Researcher: The target is the Clp ATPase C-terminal domain-containing protein from Agromyces, and the binder is a nanobody. Here are both chains, each numbered sequentially from its first residue.

Target: MRPEFLNRIDEIVLFQKLGASELSQIVRLMLGATATRLAAREVTFEVTDAAVVLLAELGYEPEYGARPLRRVIQREIDDRISDLFVSGALGDGEGVKVDAADGAFVVVPVPRATVELAAAA
Starting nanobody: QVQLVESGGGLVQAGGSLRLSCAASGSISPNSQTGWYRQAPGKQRELVAAINRAGFTDYADSVKGRFTISRDNAKNTVYLQMNSLKPGDTAVYYCNLIELEDDEFEIYWGQGTQVTVSS

In silico complex, binder last:
């Protein structure tokens, strides 16, 4: 393999060879950009194992490599978090939890008081 | 280019401890994660533990409380401290490094090191 760069074809082939464990870790790594943006606003970011599994399932399209996963994260996670900020349901210094139930994502704010109690533990 | 050098595997009695090391050479992306995986004969490879550059960790349920992953940023080395070892922990242990840049990723694997836990 030529690891110094990946074109779209090399990325697609590599993505197709991933086991379930590796795919989940790639999902968590891709969520790192979201975590970094939230940390800049002092917002905690929690993602459950169920949400990671659902992201991997919805984002795994072998013909397209990692791009569908990035789009699912943008649509189901990033955009929903942005909506919470715009509506005022989520503010700086609070938290957001991403879960999955019944094949759907659940993105909910976590109040500052709850975040502070968890940090003290 | 990144190269991973594993060490610390071997034979140990049940209840004993081992410390695995995964040293990375070369330039490593800030958006990266190091993981330890294991594969026993006839079983699927499974995640044991992972740690990112910021120090956040993830553990398989089967090793929580017994294994500890840590990193030494100055040495670009990730450690897996394995305590209270059981025969069921017998496997080839692999480290990997996953780097992500602009939605493109690279995966590097170590050669694997055998851990054998005797009863």
């Amino acid at each position: 393999m030529r690891p110094e760069f990946l074109n779209r074809i090399d990325e697609i082939v590599l993505f197709q060879k991933l086991g379930a464990s590796e795919l989940s870790q790639i999902v968590r790594l891709m969520l790192g950009a979201t975590a970094t943006r939230l940390a800049a606003r002092e917002v905690t970011f929690e993602v459950t194992d169920a949400a990671v599994v659902l992201l991997a399932e919805l984002g795994y399209e072998p013909e397209y490599g990692a791009r569908p996963l990035r789009r699912v994260i943008q649509r189901e996670i990033d955009d929903r978090i942005s909506d919470l900020f715009v509506s005022g349901a989520l503010g700086d210094g609070e938290g957001v939890k991403v879960d999955a139930a019944d094949g759907a994502f659940v993105v909910v704010p976590v109040p500052r008081a709850t975040v502070e109690l968890a940090a003290a533990a | 280019q990144v190269q991973l050098v594993e060490s610390g595997g071997g034979l140990v009695q049940a209840g004993g401890s081992l410390r695995l090391s995964c040293a990375a050479s070369g330039s490593i992306s800030p958006n990266s994660q190091t993981g330890w995986y294991r594969q026993a004969p006839g079983k699927q490879r499974e995640l044991v533990a992972a740690i990112n550059r910021a120090g956040f960790t993830d553990y398989a349920d089967s090793v929580k409380g017994r294994f500890t992953i840590s990193r030494d940023n100055a040495k670009n080395t990730v450690y897996l401290q394995m305590n209270s070892l059981k025969p069921g922990d017998t496997a080839v242990y692999y480290c990997n490094l996953i780097e992500l840049e602009d939605d493109e990723f690279e995966i590097y694997w170590g050669q694997g090191t055998q851990v054998t836990v005797s009863s």

How does the starting design sit?

Modeller: Mostly along a target helix that carries Glu22, Gln25, Ile26, Leu29 and Met30, with a second contact area around Ala66 and Arg70. In CDR1, the binder's Gln33 hydrogen-bonds to the target's Gln25. In CDR2, Asp58 pairs with Arg28 and also hydrogen-bonds to Gln25. CDR3 supplies most of the greasy contact: Ile98 on Ile26 and Leu29, Leu100 on Leu29 and Met30, Phe105 on Phe15, Ile26 and Ala66, and Ile107 on Leu18. Asp103, also in CDR3, forms a salt bridge with Arg70. The framework helps too, with Arg45 paired to Glu22, Tyr37 and Trp109 against Glu22, and Leu47 on Gln25.

Every pose and every ranking here is a computer prediction; none has been measured. The starting design is the first reference.

Researcher: Take the double mutant S32N, D103E. Ser32 is in CDR1 and only grazes the target's Leu29, while Asp103 holds Arg70. What happens?

Modeller: This mutant is predicted to bind worse, so the reference stays. D103E keeps the negative charge that Arg70 calls for, and S32N adds a larger polar group at the edge. The model finds no dependable placement for either new side chain, so the contacts can't say which mutation is at fault.

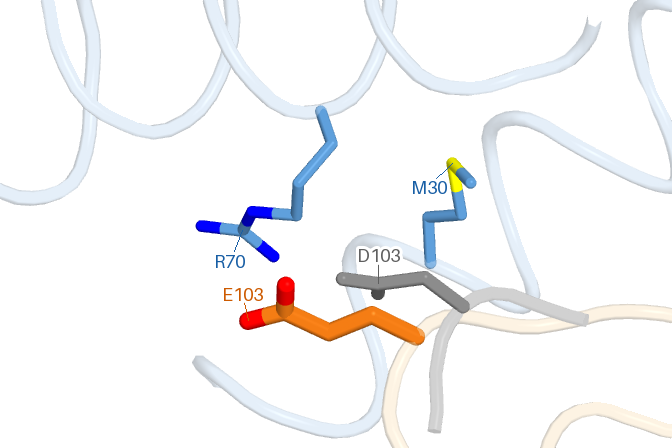
D103E in the binder, near the target's Met30 and Arg70 (old side chain gray, new one orange, target residues blue). Here and below, any dashes link polar atoms that lie close in one sampled model; only those that persist from model to model count as bonds in the text.

Researcher: Next, I98Y with D103Y. One replaces the isoleucine resting on the target's Ile26 and Leu29, the other the aspartate paired with Arg70.

Modeller: It is predicted to bind much worse, and the reference is unchanged. Tyrosine at 103 has no negative charge to offer Arg70, which may be part of the cost. I98Y also puts a bulkier, partly polar ring where a compact greasy side chain sat. Neither tyrosine has a trustworthy modelled position, so the two effects can't be separated.

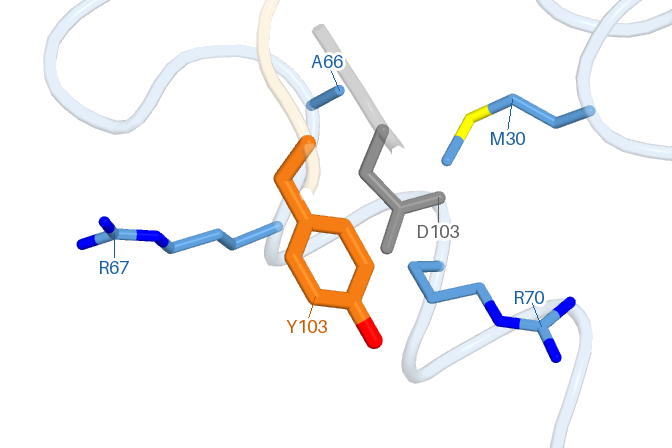
D103Y in the binder, near the target's Met30, Ala66, Arg67 and Arg70.

Researcher: Now two CDR1 mutations, N31D and Q33N. Residue 31 only brushes Leu29; residue 33 is the glutamine bonded to the target's Gln25.

Modeller: The mutant is predicted to bind better, and it becomes the reference. Asn33 still contacts the target's Gln25 and bonds to its side chain, and its own side chain adds a hydrogen bond to Gln25's backbone. Asp31 stays at the margin of Leu29. The whole pose shifts: the binder's Tyr37 gains hydrogen bonds to Gln25 and to the backbone of Glu22, while Asp58 loses its bond to Gln25 and Ile98 its contact with Leu29. A shorter amide probably suits the polar Gln25, though the two mutations came together.

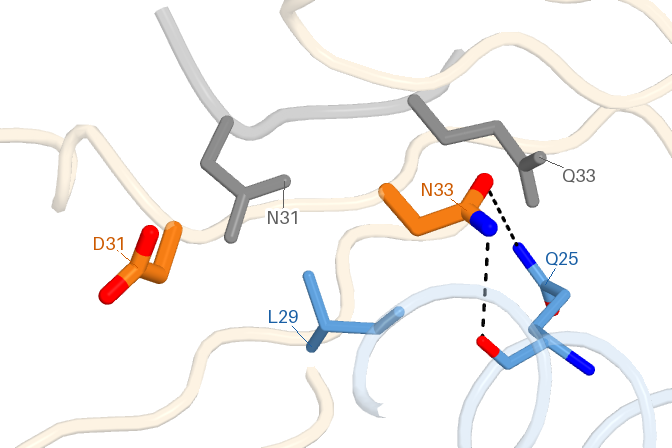
Q33N and N31D in the binder, near the target's Gln25 and Leu29.

Researcher: With Asn33 in the reference, what about N33H plus T34Q? Thr34 sits next door and has only slight contact with Gln25.

Modeller: That one is predicted to bind far more weakly, so the reference holds. Asn33 gives up its place for a larger ring, and Thr34 for a longer amide. Neither replacement is placed with any confidence. Extra bulk beside Gln25 is a plausible problem, but the model doesn't show it directly.

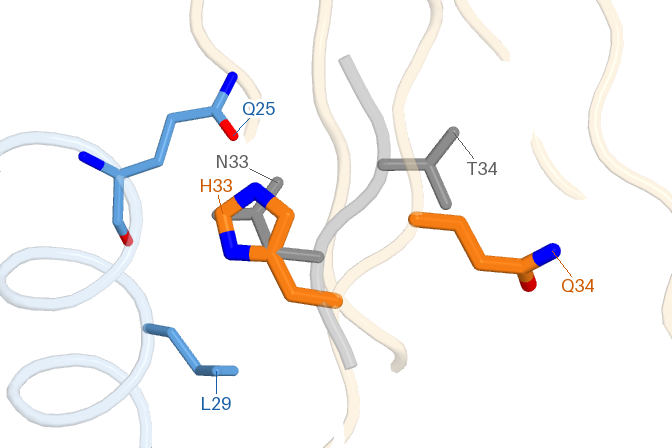
N33H and T34Q in the binder, near the target's Gln25 and Leu29.

Researcher: Then D31G with D103I. In the current reference, what is Asp103 doing?

Modeller: It keeps its salt bridge with the target's Arg70, and its backbone now hydrogen-bonds with the backbone of Ala66. The mutant is predicted to bind much worse, and the reference stays. Isoleucine can't pair with Arg70, a likely part of the loss. Asp31 had little contact to lose, but D31G may still matter, since neither new residue has a reliable pose.

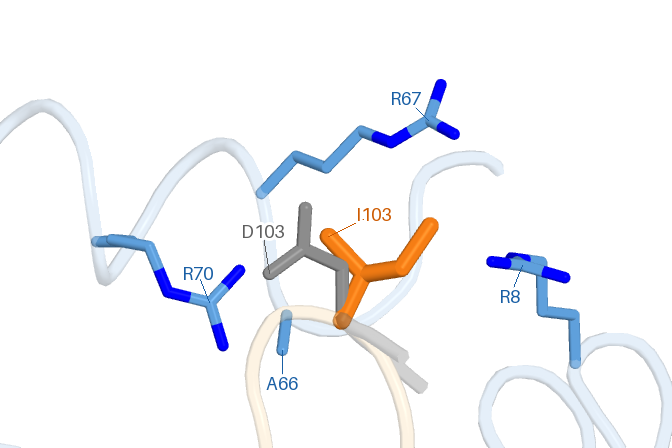
D103I in the binder, near the target's Arg8, Ala66, Arg67 and Arg70.

Researcher: D31N and N33D swap an acid and an amide between two CDR1 positions. Does the order matter?

Modeller: Hardly: the mutant is predicted to bind about as well as the reference, which is kept. Asp33 still hydrogen-bonds to the target's Gln25 but loses the bond to its backbone, and it now leans on Leu29. Asn31 stays peripheral. Ile98 and Leu100 gain contact with Leu29, while the backbone bond between Asp103 and Ala66 disappears. Asparagine and aspartate are close in size and both polar, which may be why the swap is tolerated.

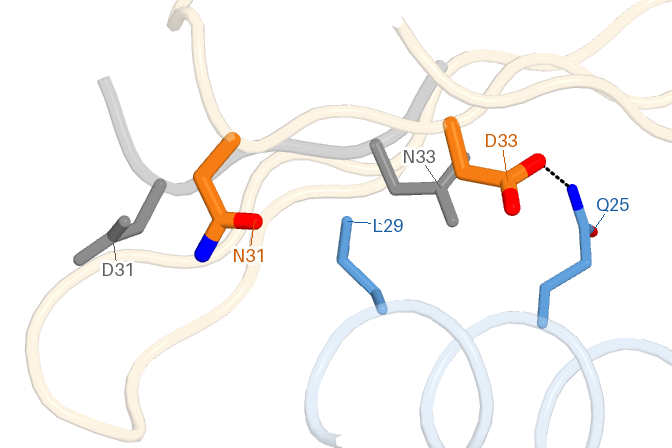
N33D and D31N in the binder, near the target's Gln25 and Leu29.

Researcher: In CDR3, N96K and D103M. Asn96 is hydrogen-bonded to the target's Gln25.

Modeller: Predicted to bind much worse; the reference remains. Methionine is uncharged, so the salt bridge with Arg70 has to go, and lysine puts a long charged chain in place of a small amide. Both new side chains lack a settled pose, leaving their shares of the loss unknown.

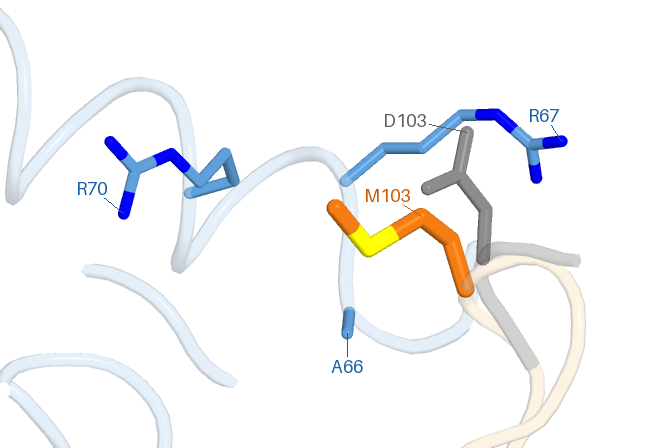
D103M in the binder, near the target's Ala66, Arg67 and Arg70.

Researcher: What about trimming two side chains at once, T34G and I98S? Ile98 now touches Glu22, Gln25 and Ile26.

Modeller: The trimmed mutant is predicted to bind far more weakly, and the reference stands. Serine is small and polar, so it can't replace the greasy surface that isoleucine lays against Ile26. That is the likelier cost, since Thr34 touches Gln25 only lightly, but with no confident placement for either residue it remains an inference.

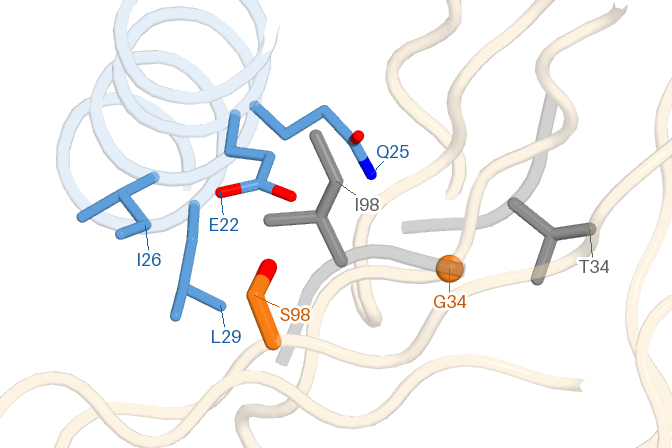
I98S and T34G in the binder, near the target's Glu22, Gln25, Ile26 and Leu29.

Researcher: T34R with N96H, then: a long positive chain in CDR1 and a ring in CDR3, both near Gln25.

Modeller: Much worse, by prediction, and nothing is carried forward. Asn96 gives up its modelled bond to Gln25, and neither the histidine nor the arginine finds a dependable position. Two larger side chains may crowd this polar patch, though the contacts don't settle it.

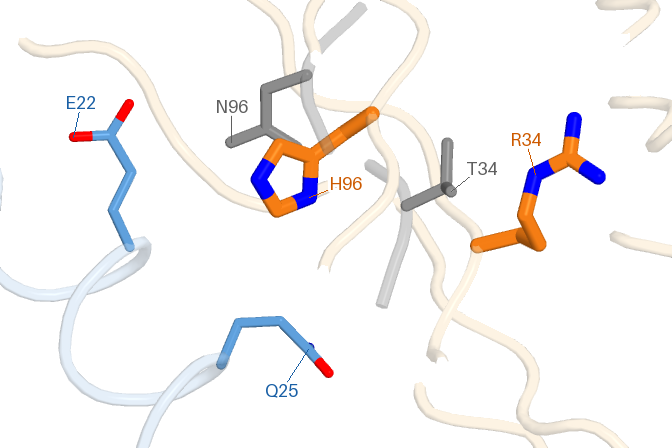
N96H and T34R in the binder, near the target's Glu22 and Gln25.

Researcher: N33Y and I107L. Ile107 lies at the far end of CDR3, just within reach of the target's Leu18.

Modeller: This mutant is predicted to bind far more weakly, so the reference is unchanged. I107L swaps one greasy side chain for another of the same size. N33Y is the more drastic change, replacing a small amide that bonds to Gln25 with a large ring, and is the more likely source of trouble. Neither is confidently placed, so that stays a guess.

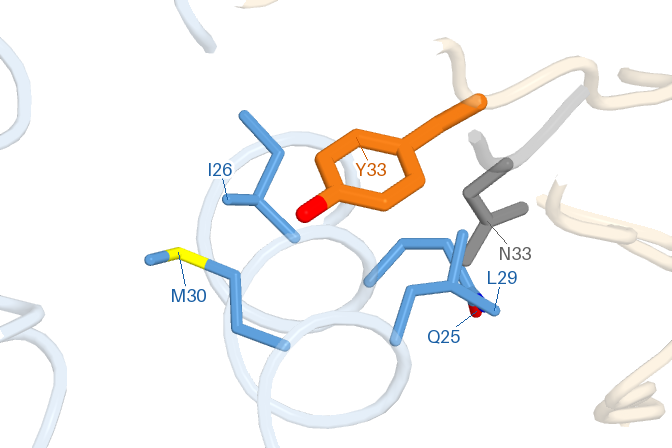
N33Y in the binder, near the target's Gln25, Ile26, Leu29 and Met30.

Researcher: D103E comes back, this time with E104F. Glu104 only skims the target's Gly65.

Modeller: The pair is predicted to bind better and becomes the new reference. Glu103 keeps both the salt bridge with Arg70 and the backbone bond with Ala66. Phe104 now lies against Tyr64 and Gly65, where its ring probably offers more non-polar surface than glutamate did. Asn33 and Ile98 also gain contact with Leu29. The new contacts point towards E104F, but no mutant tests it alone.

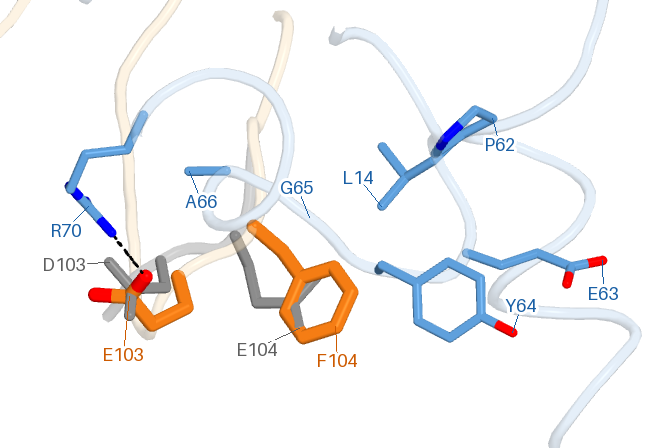
D103E and E104F in the binder, near the target's Leu14, Pro62, Glu63, Tyr64, Gly65, Ala66 and Arg70.

Researcher: Against that reference, N96T and I98Y. Tyrosine at 98 has appeared once already, with a different partner.

Modeller: Here too the mutant is predicted to bind much worse, and the reference stays. This time there is a pose to read. Thr96 has no steady contact with the target, so the bond to Gln25 is gone. Tyr98 still touches Gln25 and Ile26 and adds Glu22, but loses Leu29. Around them, Tyr37 drops its hydrogen bonds to Gln25 and to Glu22's backbone. The lost polar bonds are a reasonable explanation, shared between the two mutations.

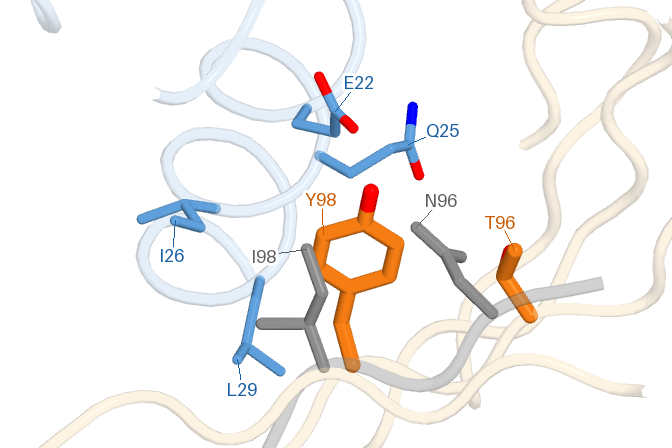
I98Y and N96T in the binder, near the target's Glu22, Gln25, Ile26 and Leu29.

Researcher: F56M in CDR2 and L100D in CDR3. Phe56 is only loosely near the target's Arg28 and Phe45, and Leu100 rests on Ala66.

Modeller: It is predicted to bind far more weakly; the reference is kept. Yet there are gains: Met56 reaches Leu31, Ala35 and Phe45, and Asp100 forms a salt bridge with Arg70. But Glu103 then gives up Arg70 for Arg67, and Phe104 leaves Tyr64. A charge in leucine's greasy place probably costs more than the new salt bridge returns, though F56M can't be cleared.

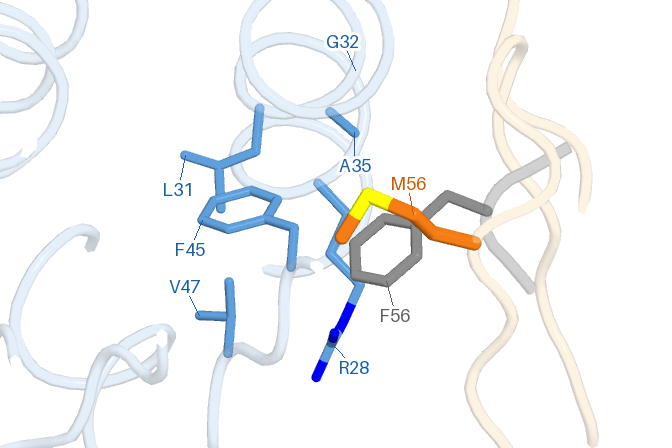
F56M in the binder, near the target's Arg28, Leu31, Gly32, Ala35, Phe45 and Val47.

Researcher: N96H and I107R both bring side chains that could interact with the target's Glu22. Does that help?

Modeller: Both do reach Glu22, but the mutant is predicted to bind worse, and the reference stays. His96 hydrogen-bonds to Glu22 and Arg107 forms a salt bridge with it. In exchange, Asn96's bond to Gln25 and Ile107's contact with Leu18 are lost, and Tyr37 lets go of both Glu22 and Gln25. The new polar contacts apparently don't repay those losses.

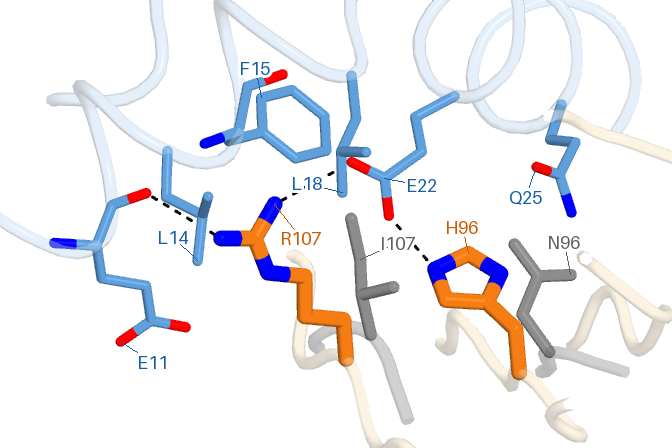
I107R and N96H in the binder, near the target's Glu11, Leu14, Phe15, Leu18, Glu22 and Gln25.

Researcher: Now A54N with I107F. Ala54 is in CDR2, close to Thr36 but scarcely in contact.

Modeller: Predicted to bind more tightly, this mutant replaces the reference. Phe107 keeps Leu18 and adds Ile26, and its larger greasy surface plausibly suits both. Asn54 has only light contact with Gly32, Ala35 and Thr36. The clearer gain is at 107, but the mutations aren't separated.

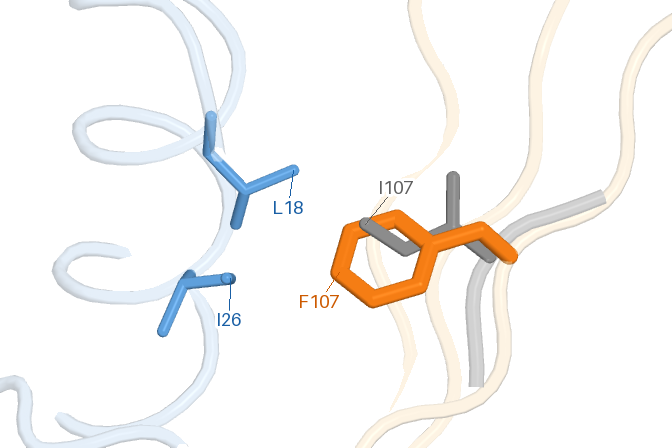
I107F in the binder, near the target's Leu18 and Ile26.

Researcher: S32N returns, with N33Q. That restores the starting design's glutamine at 33, in a changed setting.

Modeller: The mutant is predicted to bind much worse, so the reference holds. Gln33 no longer touches the target's Gln25 and instead bonds to the backbone of Leu29. Asn32 stays marginal. Elsewhere, Ile98 loses Ile26 and Asn52 loses its bond to Arg28's backbone, while Phe105 gains Leu29 and Phe104 gains Arg2. Glutamine's extra length may carry its amide past Gln25.

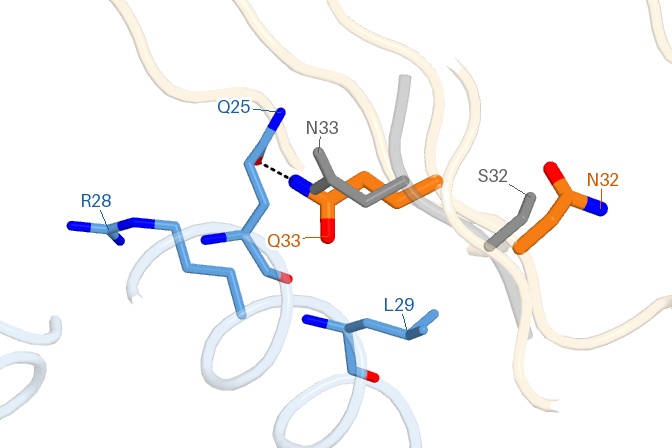
N33Q and S32N in the binder, near the target's Gln25, Arg28 and Leu29.

Researcher: And D31I with S32N, two neighbours at the rim of CDR1?

Modeller: There is no real change: it is predicted to bind about as well as the reference, which stays. Neither new residue holds a steady contact. Asn33 loses Gln25 and Asp58 no longer packs on Arg28, but Asn54 now bonds to Gly32's backbone and rests on Gly32 and Ala35. Gains and losses may roughly cancel, though the contacts alone can't prove it.

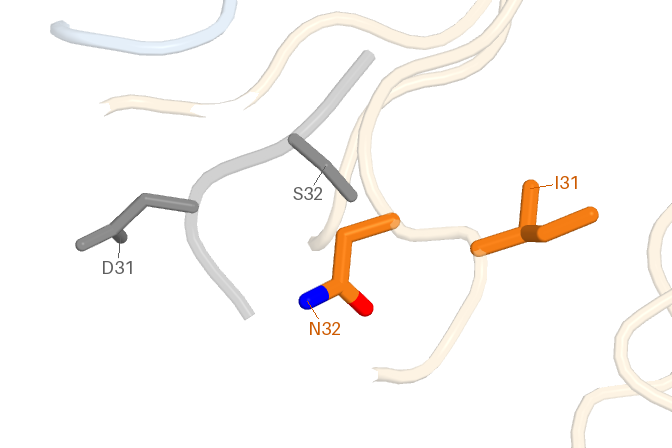
D31I and S32N, with the old binder laid onto the new pose; no target residue is close enough to be drawn.

Researcher: So which design ends up as the overall best?

Modeller: The reference set by A54N and I107F. It also carries N31D, Q33N, D103E and E104F, and is predicted to bind far better than the starting design, with a confidently modelled interface.

Final nanobody: QVQLVESGGGLVQAGGSLRLSCAASGSISPDSNTGWYRQAPGKQRELVAAINRNGFTDYADSVKGRFTISRDNAKNTVYLQMNSLKPGDTAVYYCNLIELEDEFFEFYWGQGTQVTVSS

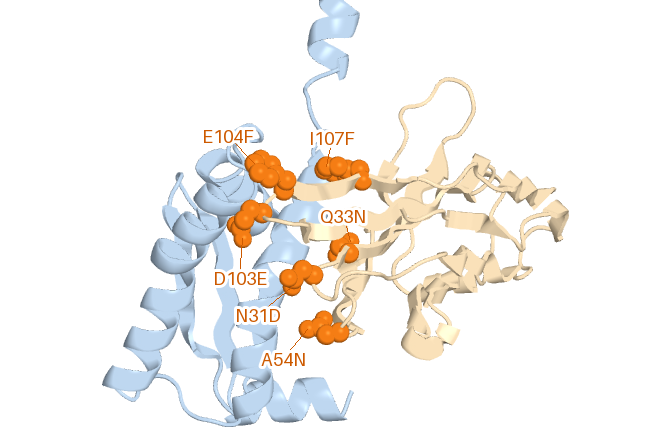
The whole final complex, target pale blue and binder pale orange, with the side chains that differ from the start as orange spheres.

Researcher: What does this target want from a binder?

Modeller: The predictions favor a small polar centre with greasy contacts around it and an acid at one side. At the centre is the target's Gln25. Position 33 favors a short polar side chain: asparagine serves well and aspartate about equally, while glutamine, histidine and tyrosine all appear in weaker mutants. Asparagine at 96 also bonds to Gln25, and lysine, histidine and threonine there never come out ahead. Tyr37 supports the same patch.

Around it, keep isoleucine at 98 for Ile26 and Leu29; tyrosine and serine both coincide with large predicted losses. Keep leucine at 100, since aspartate fares badly there even with a new salt bridge. Phenylalanine looks favorable at 104 against Tyr64 and Gly65, and at 107 against Leu18 and Ile26. Phe105 adds to this greasy surface, but its replacement is untested.

Position 103 needs an acid for Arg70. Tyrosine, isoleucine and methionine all accompany much weaker predictions, while glutamate appears in one weaker mutant and one stronger one. Asp58 similarly answers Arg28, though it lies near the target's like-charged Asp49.

Avoid trading greasy contacts for charge, or assuming that a new salt bridge pays for what it displaces. Leave Thr34 alone, as all three replacements fall in much weaker mutants. The rim at 31 and 32 offers little: S32N never appears in an improved mutant. Since all these mutations came in pairs, each lesson about a single position is a lead to test, not a settled rule.